Side-chain changes in a minibinder against acyl-CoA thioesterase

The binder covers a surface of acyl-CoA thioesterase made of an exposed strand edge, a neighbouring helix bearing aromatic side chains, and the loops around them. Charged side chains line one face of the target strand. The 63-residue binder pairs its second strand with that edge and lays its first helix over the aromatic patch.

Target sequence: MSAYETEIQVRFGHVDPAGIVYFPRIYDYIHDVFEQVWEEHVGERYYDLLLEQKIAFPLVKADVDFRSPLRFGEVPSVLVTAFHLGRSSLGLRYVFKIGERVCVDARMTTVCVEADGMKSQEMPDAFRRRFEEILEPEETA

Starting binder sequence: HDDDDIELRAAAPDGDFSDDDLARMQMLTREAFERGLDVRIRITFHDGLQVMEVFISPKGDER

Folding the sequences together gives this model.
Amino acid sequence: MSAYETEIQVRFGHVDPAGIVYFPRIYDYIHDVFEQVWEEHVGERYYDLLLEQKIAFPLVKADVDFRSPLRFGEVPSVLVTAFHLGRSSLGLRYVFKIGERVCVDARMTTVCVEADGMKSQEMPDAFRRRFEEILEPEETA
Amino acid sequence: HDDDDIELRAAAPDGDFSDDDLARMQMLTREAFERGLDVRIRITFHDGLQVMEVFISPKGDER
């Protein structure tokens, strides 16, 4: 199993009157998990990466597939894999599940940049090696 | 009828989409869930614009 796994707590303030999570909150959850992947899997707090190393991974494309609703009181697991690992580009896939029910399948493409000028640069090998550990065997976006 | 599978397209220079647009999209996703449809929301950033496209399609190619 080559995936980072975590859970998201659906808060009451994140749901509409029918108890279904507001779709923009899914994007916020994805960003929270993105920061968790950096800290827990890569070993770097994302804001230290930005402030101390001057490296950022801004988003350039997001494809978020909504397959079934997330409701208040549910605790989805989130599995994170890399679906693409290029010279400077990083594609992370976030699958939100309740048991075997897939609720959200998101593909987020970021690009490694030097933060002051926002110029693309090669991803440091130390980070590449950690993302290789969760790289999908053969699937591409 | 000229745009295949795109239910909604919006662009927001430098900014956020309106709360009303977001609420409308939430309603669309809920309605799609009830009908057994899939929703893809694609966001791209080009030339200082954030572009959101919403695609609605049958689940698993259905049939």

All structures and binding changes here are computed, not measured. Each mutant is built on and compared with the template, the best design up to that point.

With alanine in place of Ile41 and phenylalanine in place of Ile43, predicted binding is on a par with the starting template. Both positions keep their backbone hydrogen bonds to the target strand. Ala41 gives up contact with target Phe23 and Phe66, while Phe43 reaches target Phe23, Tyr27 and Ala62, so added bulk at one site may offset its loss at the other.

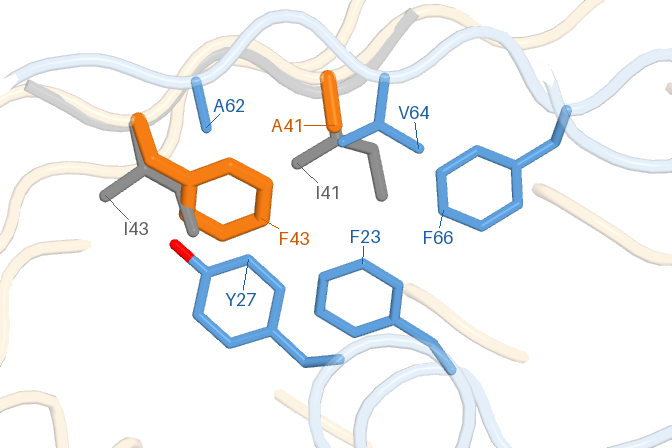
Alanine in place of Ile41 and phenylalanine in place of Ile43 near target Phe23, Tyr27 and Phe66, with old side chains gray, new ones orange and target residues blue. Here and below, any dashes link polar atoms that lie close in one sampled model; the text goes by what most predictions agree on, which may be fewer bonds.

Predicted binding with glutamate in place of Arg42 and tyrosine in place of Phe45: reduced. In the template strand, Arg42 forms a salt bridge with target Asp63, and Phe45 grazes target Val60. Glutamate could be repelled by that aspartate, but the mutant cannot be placed reliably, so this remains a guess.

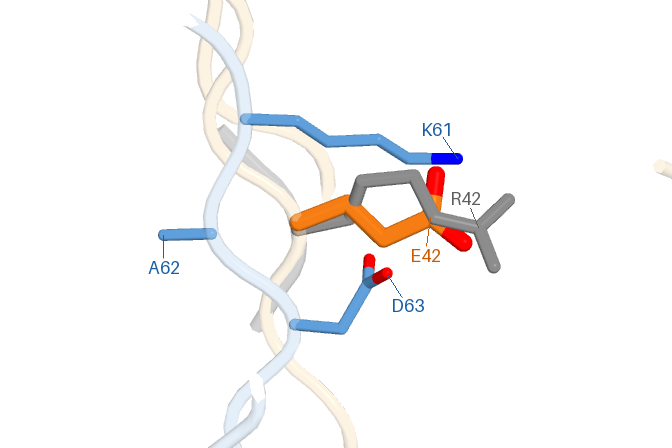
Glutamate in place of Arg42, beside target Lys61 and Asp63.

The mutant with leucine in place of Ile41 is expected to bind about as well as the template. Leucine stays against target Phe23 and trades target Phe66 for Tyr27, apparently an even exchange of aromatic neighbours.

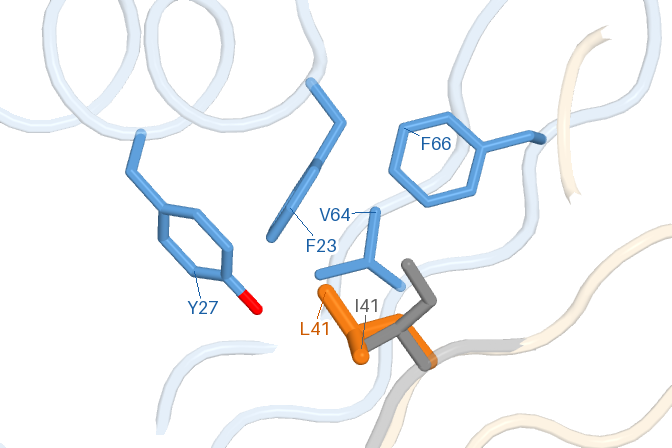
Leucine in place of Ile41, among target Phe23, Tyr27 and Phe66.

Applied to the binder's helix, arginine in place of Met25 is predicted to be neutral. Both side chains lie against target Phe23, and the aliphatic stem of arginine probably stands in for methionine.

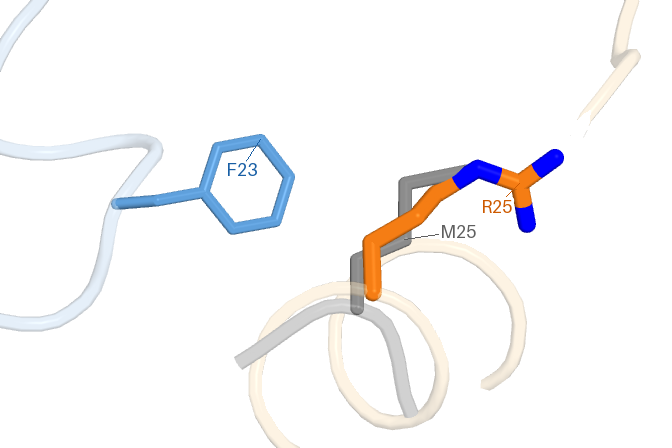
Arginine in place of Met25, beside target Phe23.

With lysine in place of Arg30 and methionine in place of Phe33, the modelled interaction is essentially unaffected. Lysine preserves the salt bridge to target Asp16 and adds contact with target Ile20. Methionine covers target Phe66, Ser68 and Pro69 as the ring does, missing only Arg67. Charge and hydrophobic cover largely survive, which may explain the tie.

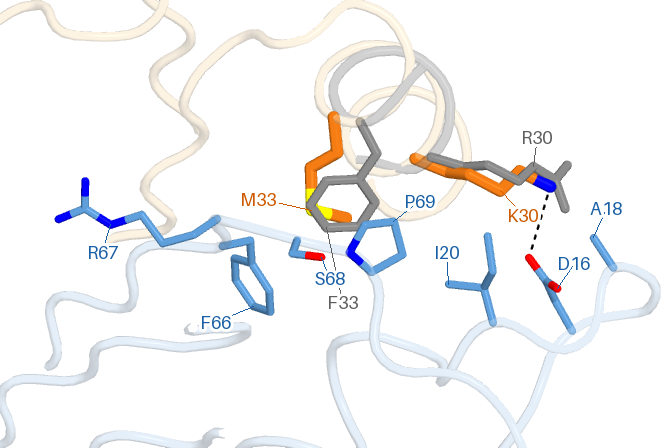
Lysine in place of Arg30 and methionine in place of Phe33, near target Asp16, Ile20, Phe66 and Pro69.

The mutant with alanine in place of Met25 and glutamate in place of Leu37 shows far better predicted binding. Ala25 still touches target Phe23, and binder position 37 has no lasting target contact before or after. Elsewhere, binder Phe33 gains target Ile20, and the backbone of binder Ile41 gains a hydrogen bond to target Tyr27. The binder may settle differently, but the contacts do not explain so large a gain or assign it to either mutation. Both enter the template.

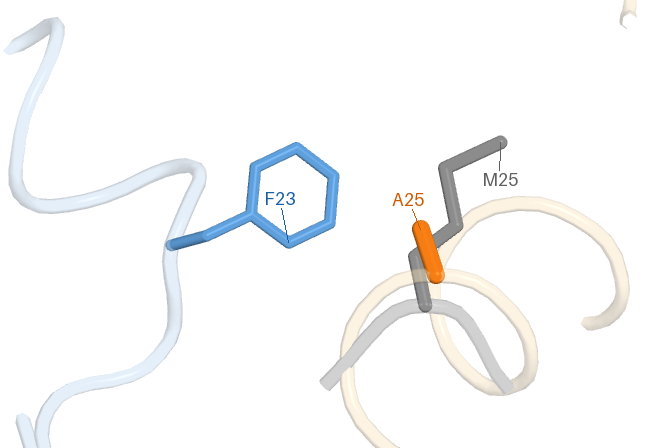
Alanine in place of Met25, beside target Phe23.

For isoleucine in place of Thr29, the computed result is a gain over the template. Threonine at this helix position touches only target Phe66, whereas isoleucine spans target Phe23 and Phe66. A larger side chain with no hydroxyl plausibly suits the space between two rings. The mutation is kept, although binder Ile41 loses its hydrogen bond to target Tyr27.

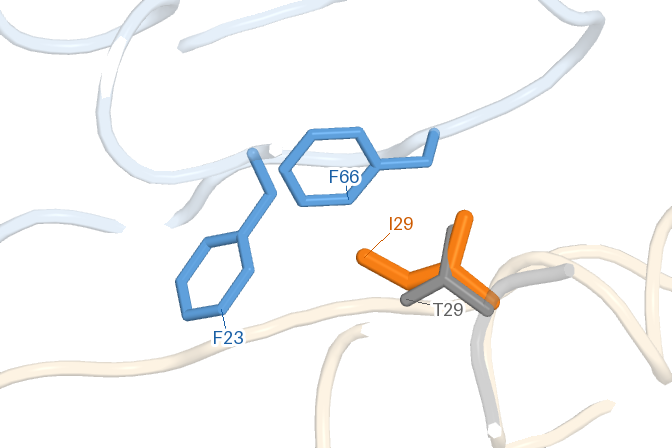
Isoleucine in place of Thr29, near target Phe23 and Phe66.

Modelled binding with glutamine in place of Ala25 and lysine in place of Arg40: sharply reduced. Gln25 still meets target Phe23. Lys40 touches target Asp65 but lacks arginine's salt bridge to it and its contact with target Asp63, and binder Asp38 no longer rests against target Arg67. The broad guanidinium group may fit this acidic pair better, though glutamine could share the blame.

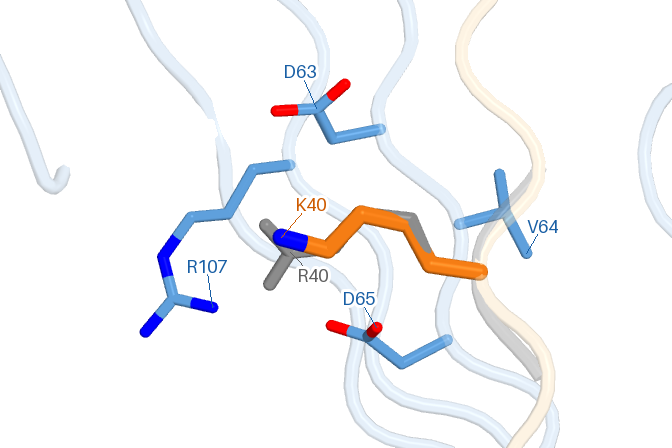
Lysine in place of Arg40, near target Asp63, Asp65 and Arg107.

The mutant with isoleucine in place of Phe33 and alanine in place of Ile43 is expected to bind far worse. Phe33 contacts target Ile20 and the stretch from Phe66 to Pro69, of which isoleucine retains only the proline. Ala43 falls short of target Tyr27. Both mutations remove hydrophobic cover, and either could account for the loss.

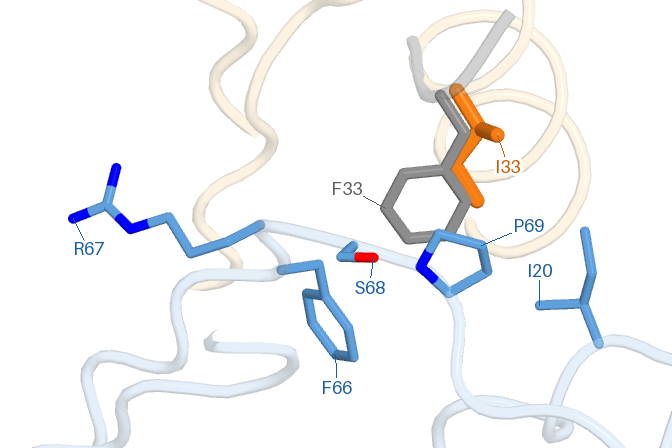
Isoleucine in place of Phe33, near target Ile20, Phe66 and Pro69.

Applied together, glutamine in place of Ala23 and arginine in place of Ile41 are predicted to be highly detrimental. Binder position 23 only brushes target Tyr22 in either form. Arg41 keeps target Phe23 but loses Phe66, and binder Ile43 leaves target Tyr27. Burying a charge among these rings seems the likelier cause.

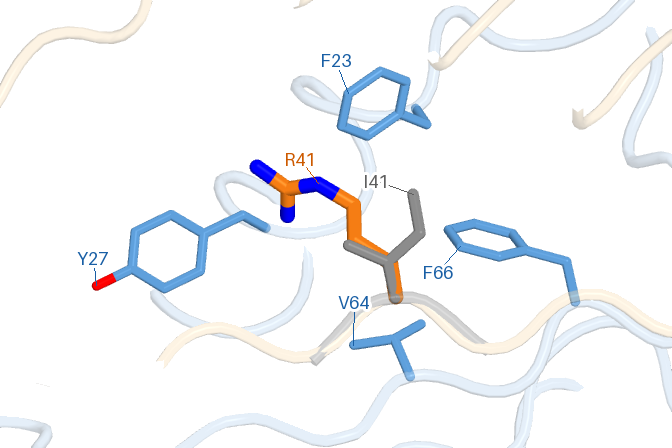
Arginine in place of Ile41, among target Phe23, Tyr27 and Phe66.

With methionine in place of Arg30, the computed interaction is about the same. The salt bridge to target Asp16 disappears while contact with target Ile20 remains, suggesting that this charge pair contributes little.

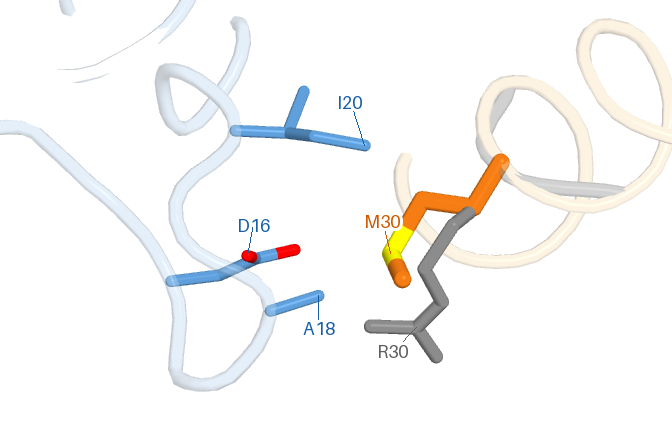
Methionine in place of Arg30, near target Asp16 and Ile20.

The mutant with methionine in place of Gln26 and phenylalanine in place of Val39 shows much poorer predicted binding. Gln26 hydrogen-bonds to target Asp16 and the backbone of target Val21 and Phe23, while methionine offers only packing. Phe39 adds contact with target Phe66, but binder Ile29 loses that ring and binder Phe33 loses target Ile20 and Arg67. Lost hydrogen bonds and crowding are both plausible causes.

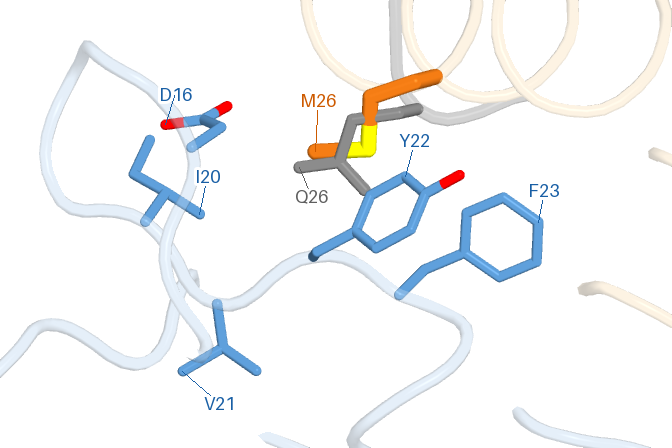
Methionine in place of Gln26, near target Asp16, Val21, Tyr22 and Phe23.

For lysine in place of Arg42 and valine in place of Met52, the computed result is a large loss. Lys42 lacks the salt bridge to target Asp63, and Val52, on the binder's third strand, no longer reaches target Phe23. The backbone hydrogen bond between binder Phe45 and target Val60 also goes, as does contact between binder Ile29 and target Phe66, hinting at a wider loosening.

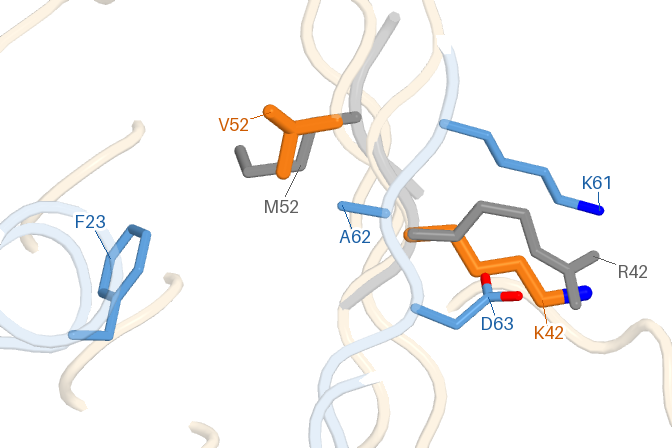
Lysine in place of Arg42 and valine in place of Met52, near target Phe23, Lys61 and Asp63.

Predicted binding with valine in place of Asp38 and alanine in place of Gln50: improved. Val38 gives up a salt bridge to target Arg67 but lies against both that residue and target Asp65, and binder Thr44 picks up target Lys61. Binder position 50 has no persistent target contact either way. Valine favours strands and removes a negative charge near the target's aspartate, which may help, but its effect is not isolated. Both mutations join the template.

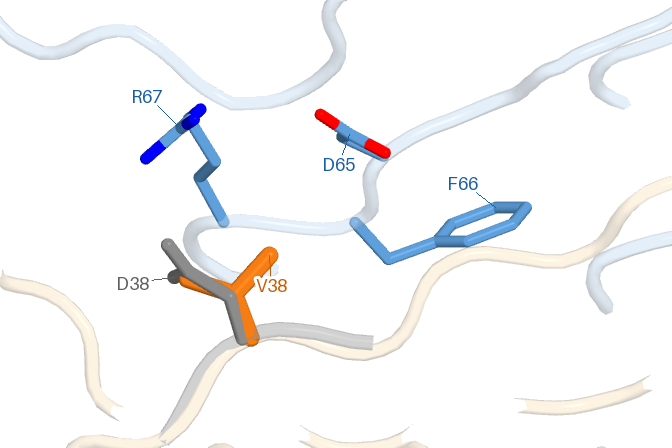
Valine in place of Asp38, beside target Asp65 and Arg67.

The mutant with proline in place of Gly15 and alanine in place of Arg30 is expected to bind worse. Alanine keeps little of arginine's contact with target Ile20. Position 15 lies in a binder loop off the interface, where proline might strain the backbone, so the cause is unresolved.

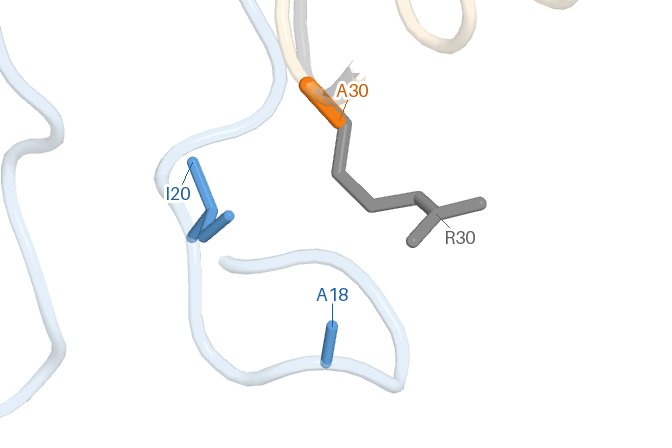
Alanine in place of Arg30, near target Ala18 and Ile20.

Applied to this template, glycine in place of Leu22 and asparagine in place of Ile41 are predicted to be very damaging. Gly22 all but loses target Phe23 and may weaken the binder's helix. Asn41 hydrogen-bonds to target Tyr27 but abandons target Phe23 and Phe66. The polar bond probably cannot repay the lost hydrophobic packing.

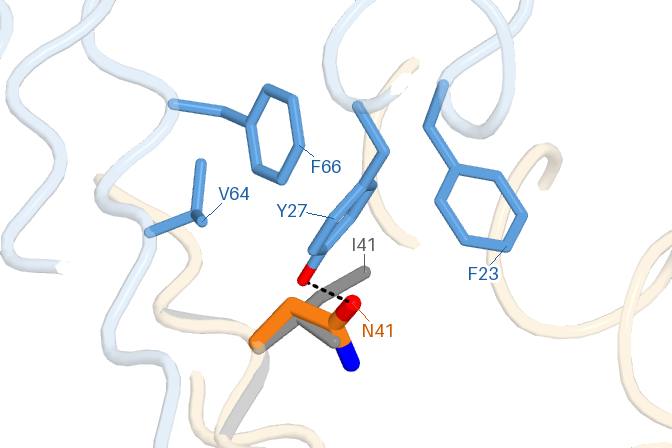
Asparagine in place of Ile41, among target Phe23, Tyr27 and Phe66.

With histidine in place of Gln26 and leucine in place of Ile41, modelled binding is little changed. His26 retains hydrogen bonds to target Asp16 and the Phe23 backbone, and Leu41 touches target Phe23 and Phe66. Preserving those roles appears sufficient, even though binder Phe33 leaves target Ile20 and binder Met52 leaves target Phe23.

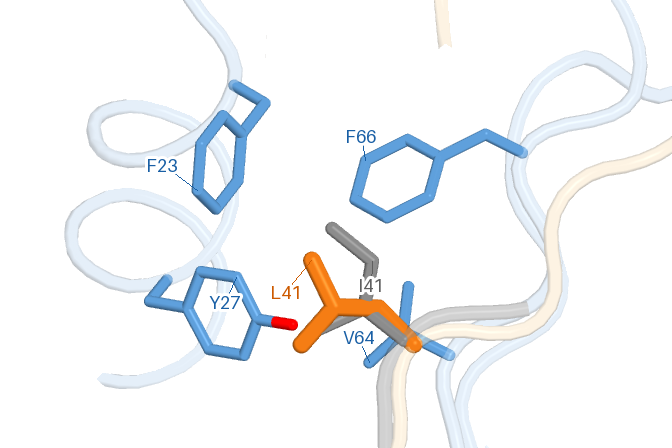
Leucine in place of Ile41, near target Phe23, Val64 and Phe66.

The mutant with tyrosine in place of Arg42 shows roughly unchanged predicted binding. Tyrosine rests on target Asp63 without a salt bridge, but it also removes a positive charge beside target Lys61. The binder's terminal Arg63 now pairs with target Asp63 and Asp65, which may compensate.

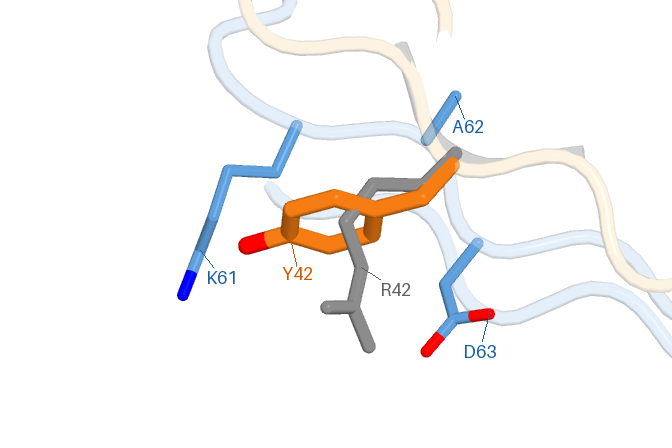
Tyrosine in place of Arg42, beside target Lys61 and Asp63.

For glutamate in place of Arg30 and lysine in place of Val38, the computed result is a loss. Glu30 still touches target Ile20 but brings a negative charge near target Asp16. Lys38 loses valine's hold on target Asp65 and Arg67, and binder Lys59 loses its hydrogen bond to that arginine's backbone. Repulsion and lost packing could both contribute.

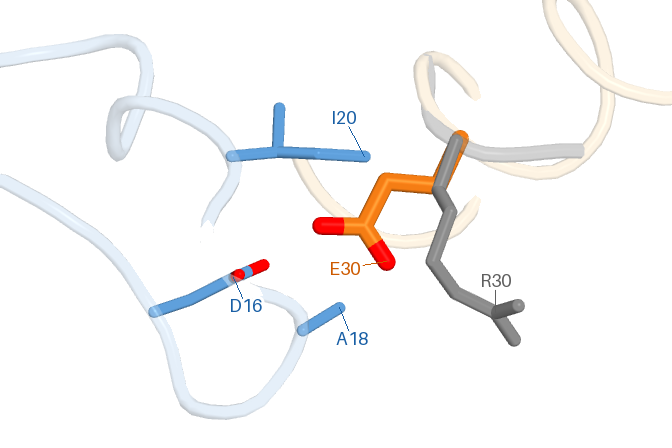
Glutamate in place of Arg30, near target Asp16 and Ile20.

The best design carries Ala25, Ile29, Glu37, Val38 and Ala50. It is predicted to bind far better than the start, and its interface is modelled with confidence.

Final binder sequence: HDDDDIELRAAAPDGDFSDDDLARAQMLIREAFERGEVVRIRITFHDGLAVMEVFISPKGDER

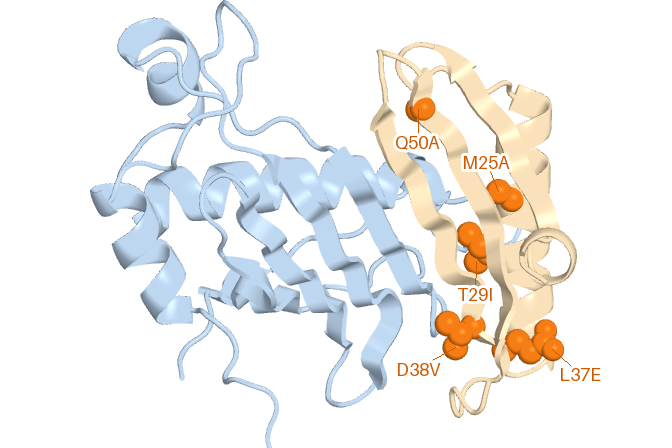
The final complex, with the target pale blue, the binder pale orange and side chains that differ from the start as orange spheres.

The predictions favour a binder whose backbone at positions 39, 41, 43 and 45 pairs with the target strand, and whose hydrophobic side chains surround target Phe23 and Phe66. In the binder, that means isoleucine at 29, the only gain traced to a single mutation, with isoleucine or leucine at 41 and phenylalanine or methionine at 33, supported by Leu22, Ile43 and Met52. Around this core they favour a hydrogen-bonding glutamine or histidine at 26, a long, non-acidic side chain at 30, valine at 38, and arginine at 40 facing target Asp65. Binder position 42 accepts arginine or tyrosine.

The warnings come from paired mutations and are less certain. The predictions disfavour charged or polar side chains at binder position 41, acids facing target Asp16 or Asp63, extra bulk at binder position 39, and trimming the hydrophobic core without filling the space from a neighbouring position.